The target is a bacterial thioredoxin family protein.

Target sequence: MPHIDDKGRRIMSVIRLLHTEGCHAYHEAFDEIEKALKEKGLPVRFEAVLITSEKEASEHKFFGSPAVQVNGQDVDPKAKMVTKYGASSCRPYFWKGKSYDYPPKEMILESLK

Starting binder sequence: QIIYEEEDDDYEEFEADDDEEAIDKADEIAKELGLNHWYMVYDEDGTIRFYARKGDKVYRFRKID

A model of the two together, with the target as the first chain:
Amino acid sequence: MPHIDDKGRRIMSVIRLLHTEGCHAYHEAFDEIEKALKEKGLPVRFEAVLITSEKEASEHKFFGSPAVQVNGQDVDPKAKMVTKYGASSCRPYFWKGKSYDYPPKEMILESLK
Amino acid sequence: QIIYEEEDDDYEEFEADDDEEAIDKADEIAKELGLNHWYMVYDEDGTIRFYARKGDKVYRFRKID
């Protein structure tokens, strides 16, 4: 169902892919996002953000690369426990007994609900 | 959800063999413009449009395929 405000403007979710320079899992994270979007079929705005400073990391609530956020919220449920942000280069993801260097599609899909 | 208003300006086209090459080219364009970010929109029909902003000027580019 398309979301349109009272002035005919489109309402859409924002997915951000945040990364540091040379992140080895950048393309894998992008591929997982594409898989999730293909499955949902919703209009979304995708943003890619290169984090280059501690200030940028704090502003974007970034604590490791790559990160995926839906409407400003990290897709990893464990991110709610994070109290320190930083321009770190790597973070692990865990989903249903497997470890990943990027958030798997199912983790992203749960955030798009 | 976040509501976005987007303005269409002049745009440039580029070629890419797949979406991974497309985002790499978008990253290069953003760097050439002095930016650390860019965005694109996925429409319900799968159309992809890429944008980069520098001040008040919006650059629009898309994958040709």

All structures described here, and every gain, loss or lack of change in binding, are computational estimates rather than measurements.

The first mutant carries H37S, in the binder's third strand, where the histidine rests against target V49. It outperforms the starting design in silico, and becomes the parent sequence, the best design so far and the base for further edits. Serine still touches V49, so the imidazole ring appears unnecessary. A small side chain may be easier to accommodate here, though the contacts themselves do not explain the gain.

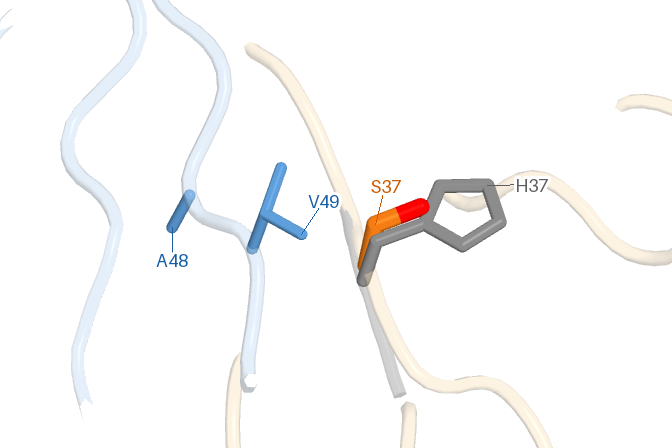
H37S beside target A48 and V49, with the old side chain in gray, the new one in orange and target residues in blue. Throughout, dashed lines are the polar contacts of just the one model drawn; the discussion ignores those that don't recur across predictions.

D19R reverses a charge in the binder's first helix, where the aspartate lies against target F30 and E34, close to the latter's like charge. Computed binding goes down, and the edit is discarded. Arginine keeps both contacts and forms a salt bridge with E34, but it also comes near the positive charge of target K38. That repulsion, or the cost of ordering a long side chain, may outweigh the new pairing.

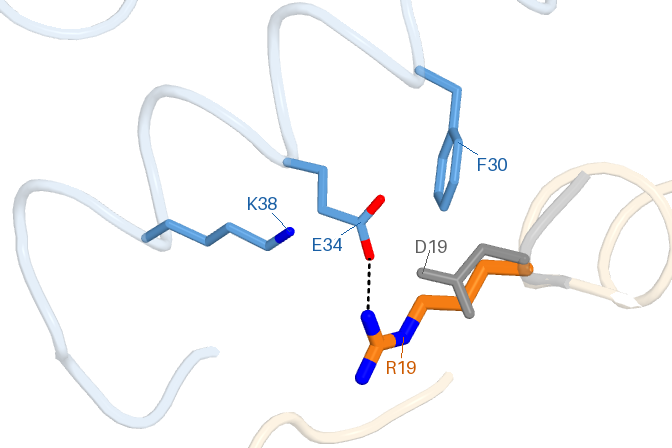
D19R with target F30, E34 and K38.

In the same helix, I23Q replaces an isoleucine that sits against target Y26, H27 and F30. The edit is predicted to destabilize the complex severely and is not kept. No reliable binding pose emerges, so the glutamine's contacts cannot be described. A polar amide is probably a poor substitute for a branched hydrocarbon among these rings.

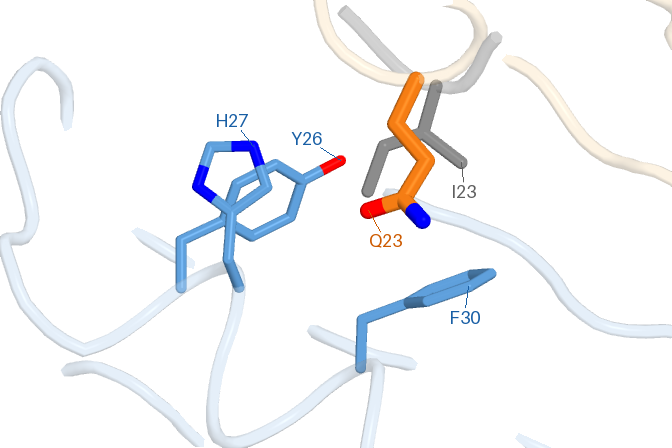
I23Q with target Y26, H27 and F30.

The next mutant combines E20Y and M40A. Binder E20, in the first helix, touches target H27 and lies near the like-charged D31. Binder M40, in the third strand, contacts target F30 and F46 and makes a backbone hydrogen bond with F46. The predicted effect is positive, and both edits enter the parent sequence. Y20 lies against H27 and D31 and hydrogen bonds to D31, while A40 keeps the backbone bond but gives up the methionine's packing. Trading charge repulsion for a hydrogen bond is a plausible benefit, as is relief of crowding at position 40, but neither edit can be credited separately.

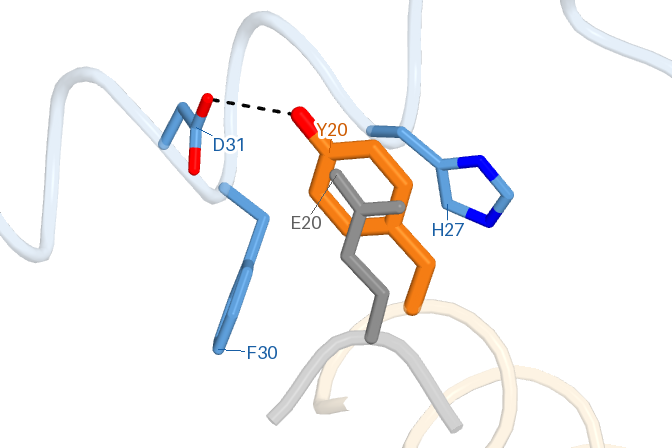
E20Y with target H27, F30 and D31.

Y39I alters a third-strand tyrosine that lies against target R45 and E47. This mutant underperforms the parent sequence by a wide margin in silico and is set aside. Its placement on the target is too uncertain to assign contacts. A flat ring may cover the long side chains of arginine and glutamate better than the shorter isoleucine can.

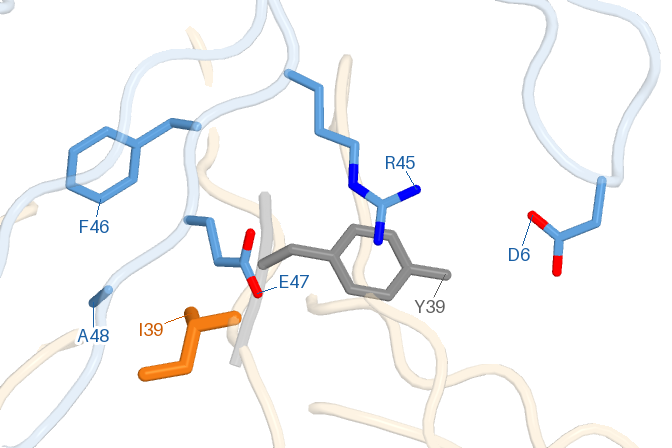
Y39I laid onto the earlier design's pose, with target R45, F46, E47 and nearby residues.

Further along the strand, V41L lengthens a valine that only grazes target V44. The edit is predicted to be harmless, with no clear benefit, and the parent sequence keeps valine. Leucine reaches target R45, and binder Y42 picks up packing against V44. These additions seem too peripheral to matter in this setting.

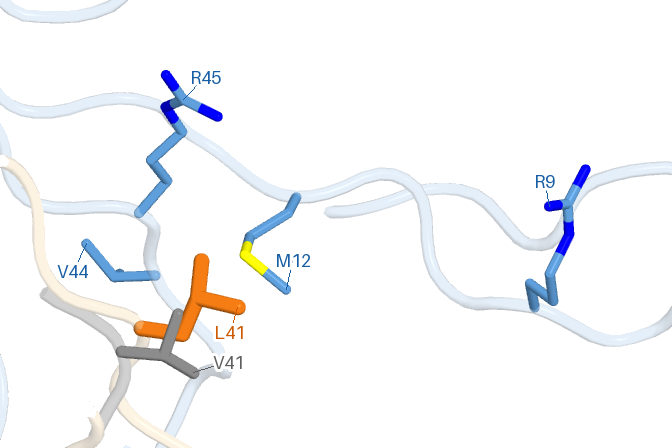
V41L with target R9, M12, V44 and R45.

D43Y falls at the end of the third strand, where the aspartate has no persistent target contact in the current parent sequence, although it pairs with target R10 in the starting model. Computed binding goes up sharply, and the edit is carried forward. The tyrosine only brushes target L42 and P43, while binder V41 gains a contact with target M12. Such light contacts hardly explain so large a gain. Tyrosine favors strand conformations more than aspartate does and removes a charge from an acidic binder, so the benefit may be indirect.

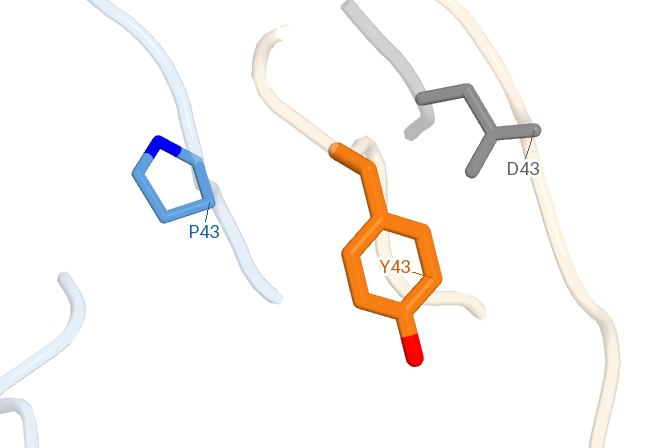
D43Y with target P43.

E12I changes a residue of the binder's second strand that has no lasting contact with the target. The predicted effect is negative, so the glutamate stays. Isoleucine makes no lasting contact either, although binder K31 gains a salt bridge with target E21 and binder Y42 packs against target E34. The contacts offer no explanation for the decline, which could originate within the binder itself.

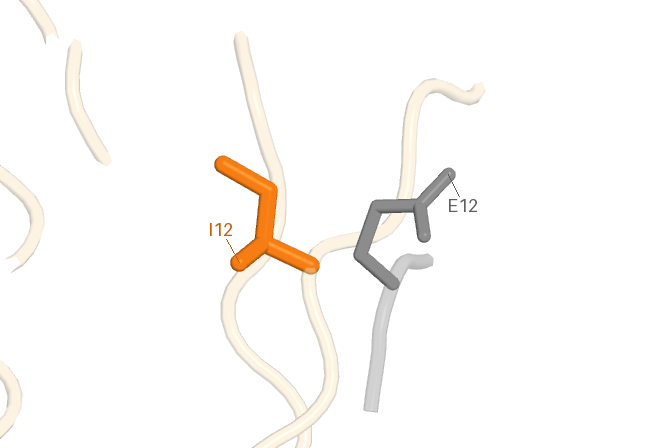
E12I, with no target residue close enough to be drawn.

D19K returns to the first-helix aspartate, which in this parent sequence simply lies near the like charge of target E34. The mutant strongly underperforms in silico and is dropped. Lysine touches target F30 and forms salt bridges with D31 and E34, and binder Y42 gains packing on E34. However, binder N36 loses a hydrogen bond to the backbone of target L50, and binder E44 loses its salt bridge with target R10. As with arginine, pairing with E34 brings no net benefit. A long cationic side chain here may disturb the way the rest of the binder sits.

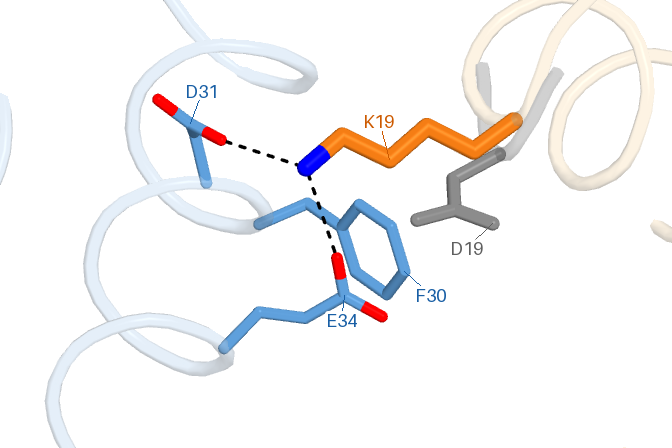
D19K with target F30, D31 and E34.

Y39I is tested again, now in the parent sequence containing D43Y, where binder Y39 still rests on target R45 and E47. Computed binding goes down, and tyrosine is retained. This time the model shows isoleucine touching both residues, with binder A40 also reaching target F46. The loss is milder than before but in the same direction, which suggests that the broad ring offers more than isoleucine does even against the same partners.

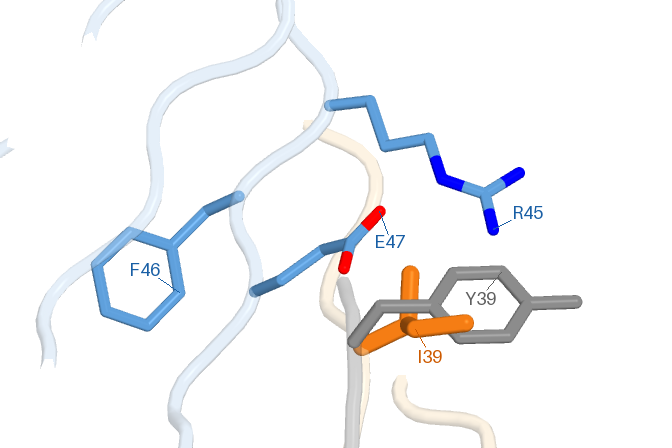
Y39I with target R45, F46 and E47.

D27L and A40L are introduced together. Binder D27, in the first helix, packs against target Y26 and hydrogen bonds to it, while binder A40 pairs with target F46 through the backbone. The combination is predicted to be very harmful, and neither edit is kept. The model finds no dependable pose. Leucine cannot reproduce the side-chain hydrogen bond at position 27, and its branching might crowd position 40, but the contribution of each is unresolved.

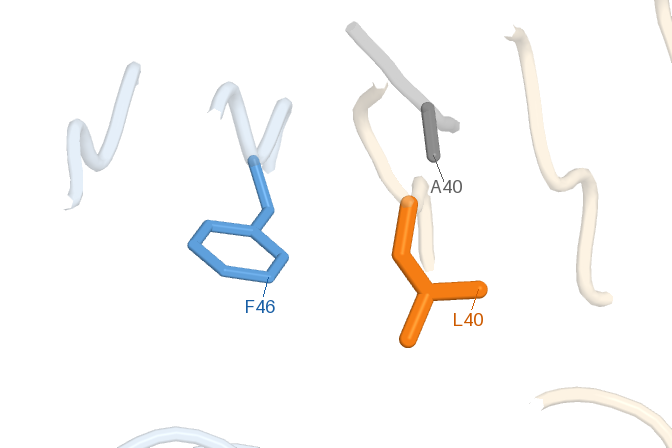
A40L with target F46.

N36Y lies in the loop leading into the binder's third strand. The asparagine packs against target L50, bonds to its backbone through both main chain and side chain, and also hydrogen bonds to target E56. The predicted effect is strongly negative, and the edit is rejected. Tyrosine preserves only the main-chain bond to L50. Binder Y20 and Y42 gain packing on target F30 and E34, respectively, but the salt bridge from binder E44 to target R10 disappears. The compact amide probably secures this end of the strand with a geometry that a large ring cannot match.

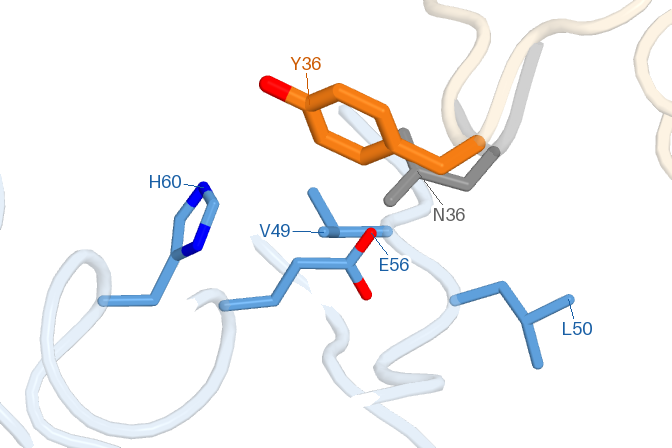
N36Y with target V49, L50, E56 and H60.

In the loop at the strand's other end, E44G removes a side chain that forms a salt bridge with target R10 and lies against target L42 and P43. Computed binding goes down steeply, leaving the parent sequence unchanged. Glycine has no stable contact with the target, and binder Y42 loses its hydrogen bond to target E34. The glutamate likely anchors this loop, and the flexibility of glycine may loosen the neighboring strand as well.

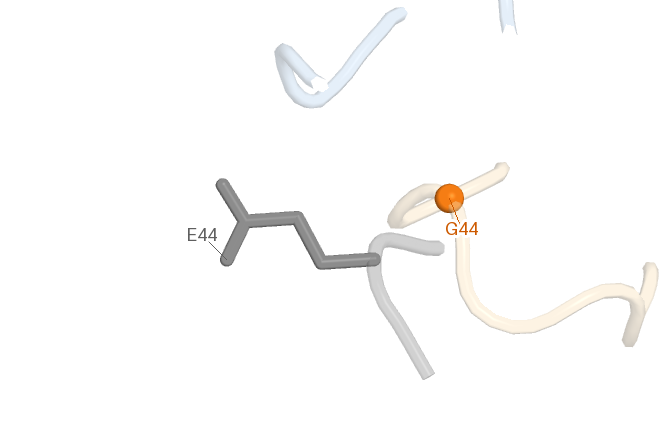
E44G, with the old binder laid onto the new pose and no target residue close enough to be drawn.

Another mutant pairs E6D with V41L. Binder E6 is a loop residue without sustained target contact, and binder V41 now rests on target M12. Together the edits are predicted to destabilize the complex greatly, and both are discarded. D6 remains out of contact, while L41 lies against target R45 instead of M12. V41L was neutral before D43Y brought the M12 contact, so it may have become costly in this background. An indirect effect of E6D cannot be excluded.

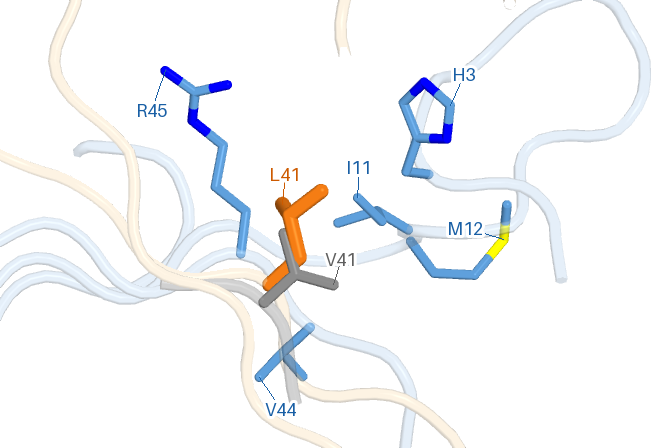
V41L with target M12, V44, R45 and nearby residues.

Y42W enlarges a third-strand residue that packs against target L37, L42 and F46, hydrogen bonds to E34 and pairs with the backbone of V44. In silico, the mutant underperforms badly, and it is not carried forward. Tryptophan contacts target F30, E34 and L37 but makes neither hydrogen bond. The links from binder Y20 to target D31, V41 to M12 and E44 to R10 are lost too. The indole seems too large for the tyrosine's niche, and may pull the strand away from its partner.

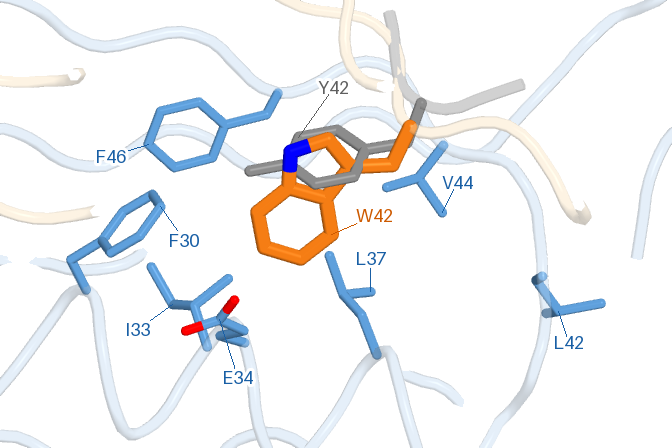
Y42W with target F30, E34, L37, L42, V44, F46 and I33.

D19K and Y39I are next combined, replacing the binder aspartate near target E34 and the binder tyrosine over target R45 and E47. The predicted effect is large and negative, so the parent sequence stands. K19 again touches F30 and pairs with D31 and E34, while I39 contacts only E47. Binder Y20, D27 and K31 gain contacts with target F30, H19 and E21, respectively. Meanwhile, binder N36 loses its side-chain bonds to target L50 and E56, and binder V41 leaves target M12. Each edit is unfavorable alone, and the added helix contacts apparently cannot make up for the losses along the strand.

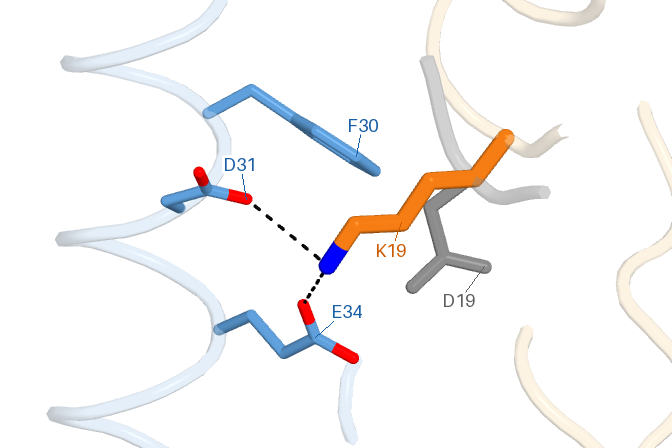
D19K with target F30, D31 and E34.

A40P places proline in the third strand, at the alanine whose backbone hydrogen bonds with target F46. Computed binding goes down markedly, and alanine is kept. Proline touches F46, but the backbone bond is gone and the binder shifts on the target. New polar links join binder D27, K31 and S37 to target H19, E21 and E47, respectively, while packing is lost between binder D27 and target Y26, W38 and F46, and V41 and M12. Proline has no amide hydrogen and fits poorly in a strand, so broken strand pairing is the likely cause.

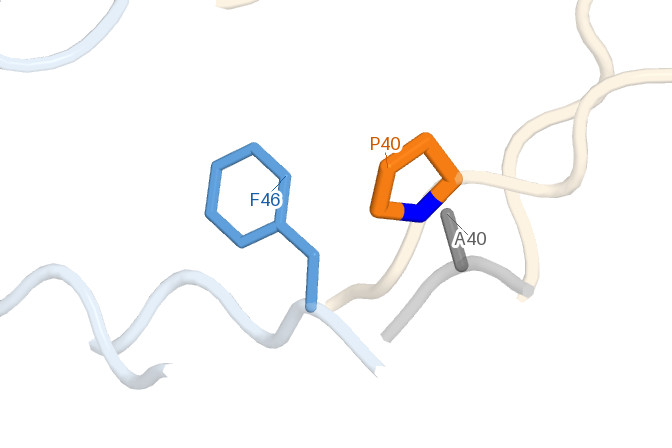
A40P with target F46.

I23A shortens the first-helix residue that contacts target Y26, H27 and F30. It is predicted to be highly harmful and is not adopted. Alanine reaches only F30, and binder D27 no longer packs on Y26, although binder D19 and Y42 both gain contact with target E34. Taken with I23Q, this suggests that the site needs a side chain that is both nonpolar and large enough to span the rings.

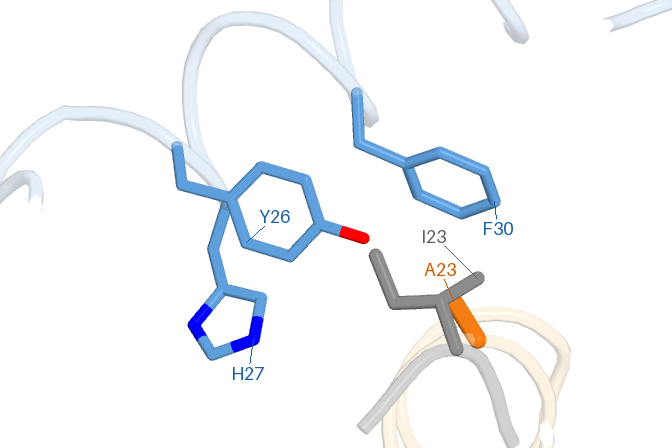
I23A with target Y26, H27 and F30.

D24Y replaces the adjacent helix residue, an aspartate that hydrogen bonds to target H27. The mutant substantially underperforms in silico, so aspartate remains. Tyrosine lies against target Y26 instead, and binder I23 loses its contact with H27, while binder D19 and Y20 gain packing on target E34 and F30, respectively. The short carboxylate may hold H27 in place beside I23, a role that the added aromatic contact does not fill.

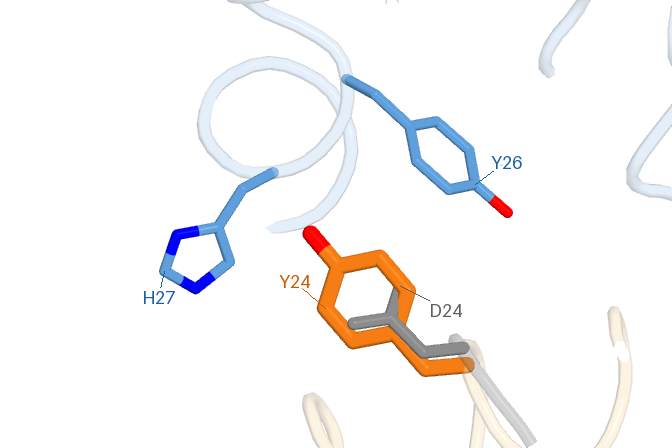
D24Y with target Y26 and H27.

The best design overall carries E20Y, H37S, M40A and D43Y. Its computed binding is far better than that of the starting design, and its interface is modelled with confidence.

Final binder sequence: QIIYEEEDDDYEEFEADDDYEAIDKADEIAKELGLNSWYAVYYEDGTIRFYARKGDKVYRFRKID

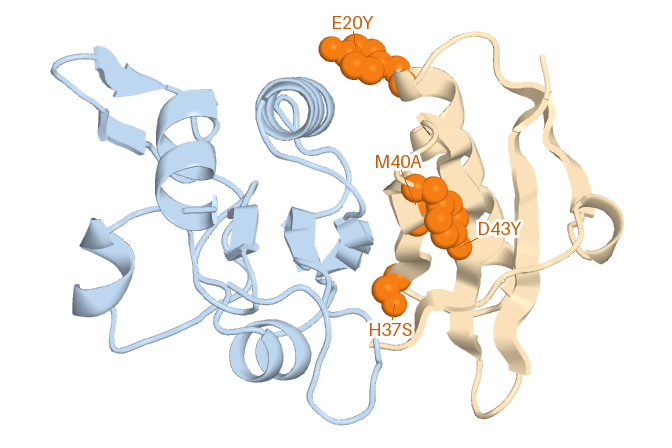
The final complex, with the target in pale blue, the binder in pale orange and side chains that differ from the start as orange spheres.

For this target, the predictions favor a binder that pairs a strand with target V44 to L50 and lays a helix against target Y26 to E34. Along the binder strand, they favor an intact backbone at W38, A40 and Y42, with serine over histidine at position 37 and tyrosine over isoleucine at 39. Tyrosine suits position 42, where it combines nonpolar packing with a hydrogen bond to target E34, and it is much preferred to aspartate at 43 despite little direct contact. The strand's ends call for polar anchors, binder N36 for target L50 and E56, and binder E44 for target R10.

On the binder helix, the predictions favor a sizeable hydrophobic residue at position 23 and a short hydrogen-bond acceptor at 24. Y20 and D27 supply hydrogen bonds to target D31 and Y26, though neither is tested alone. The changes to avoid are proline at 40, large rings at 24 or 36, tryptophan at 42, glycine at 44, a small or polar residue at 23, and lysine or arginine at 19, where new salt bridges come with weaker predicted binding.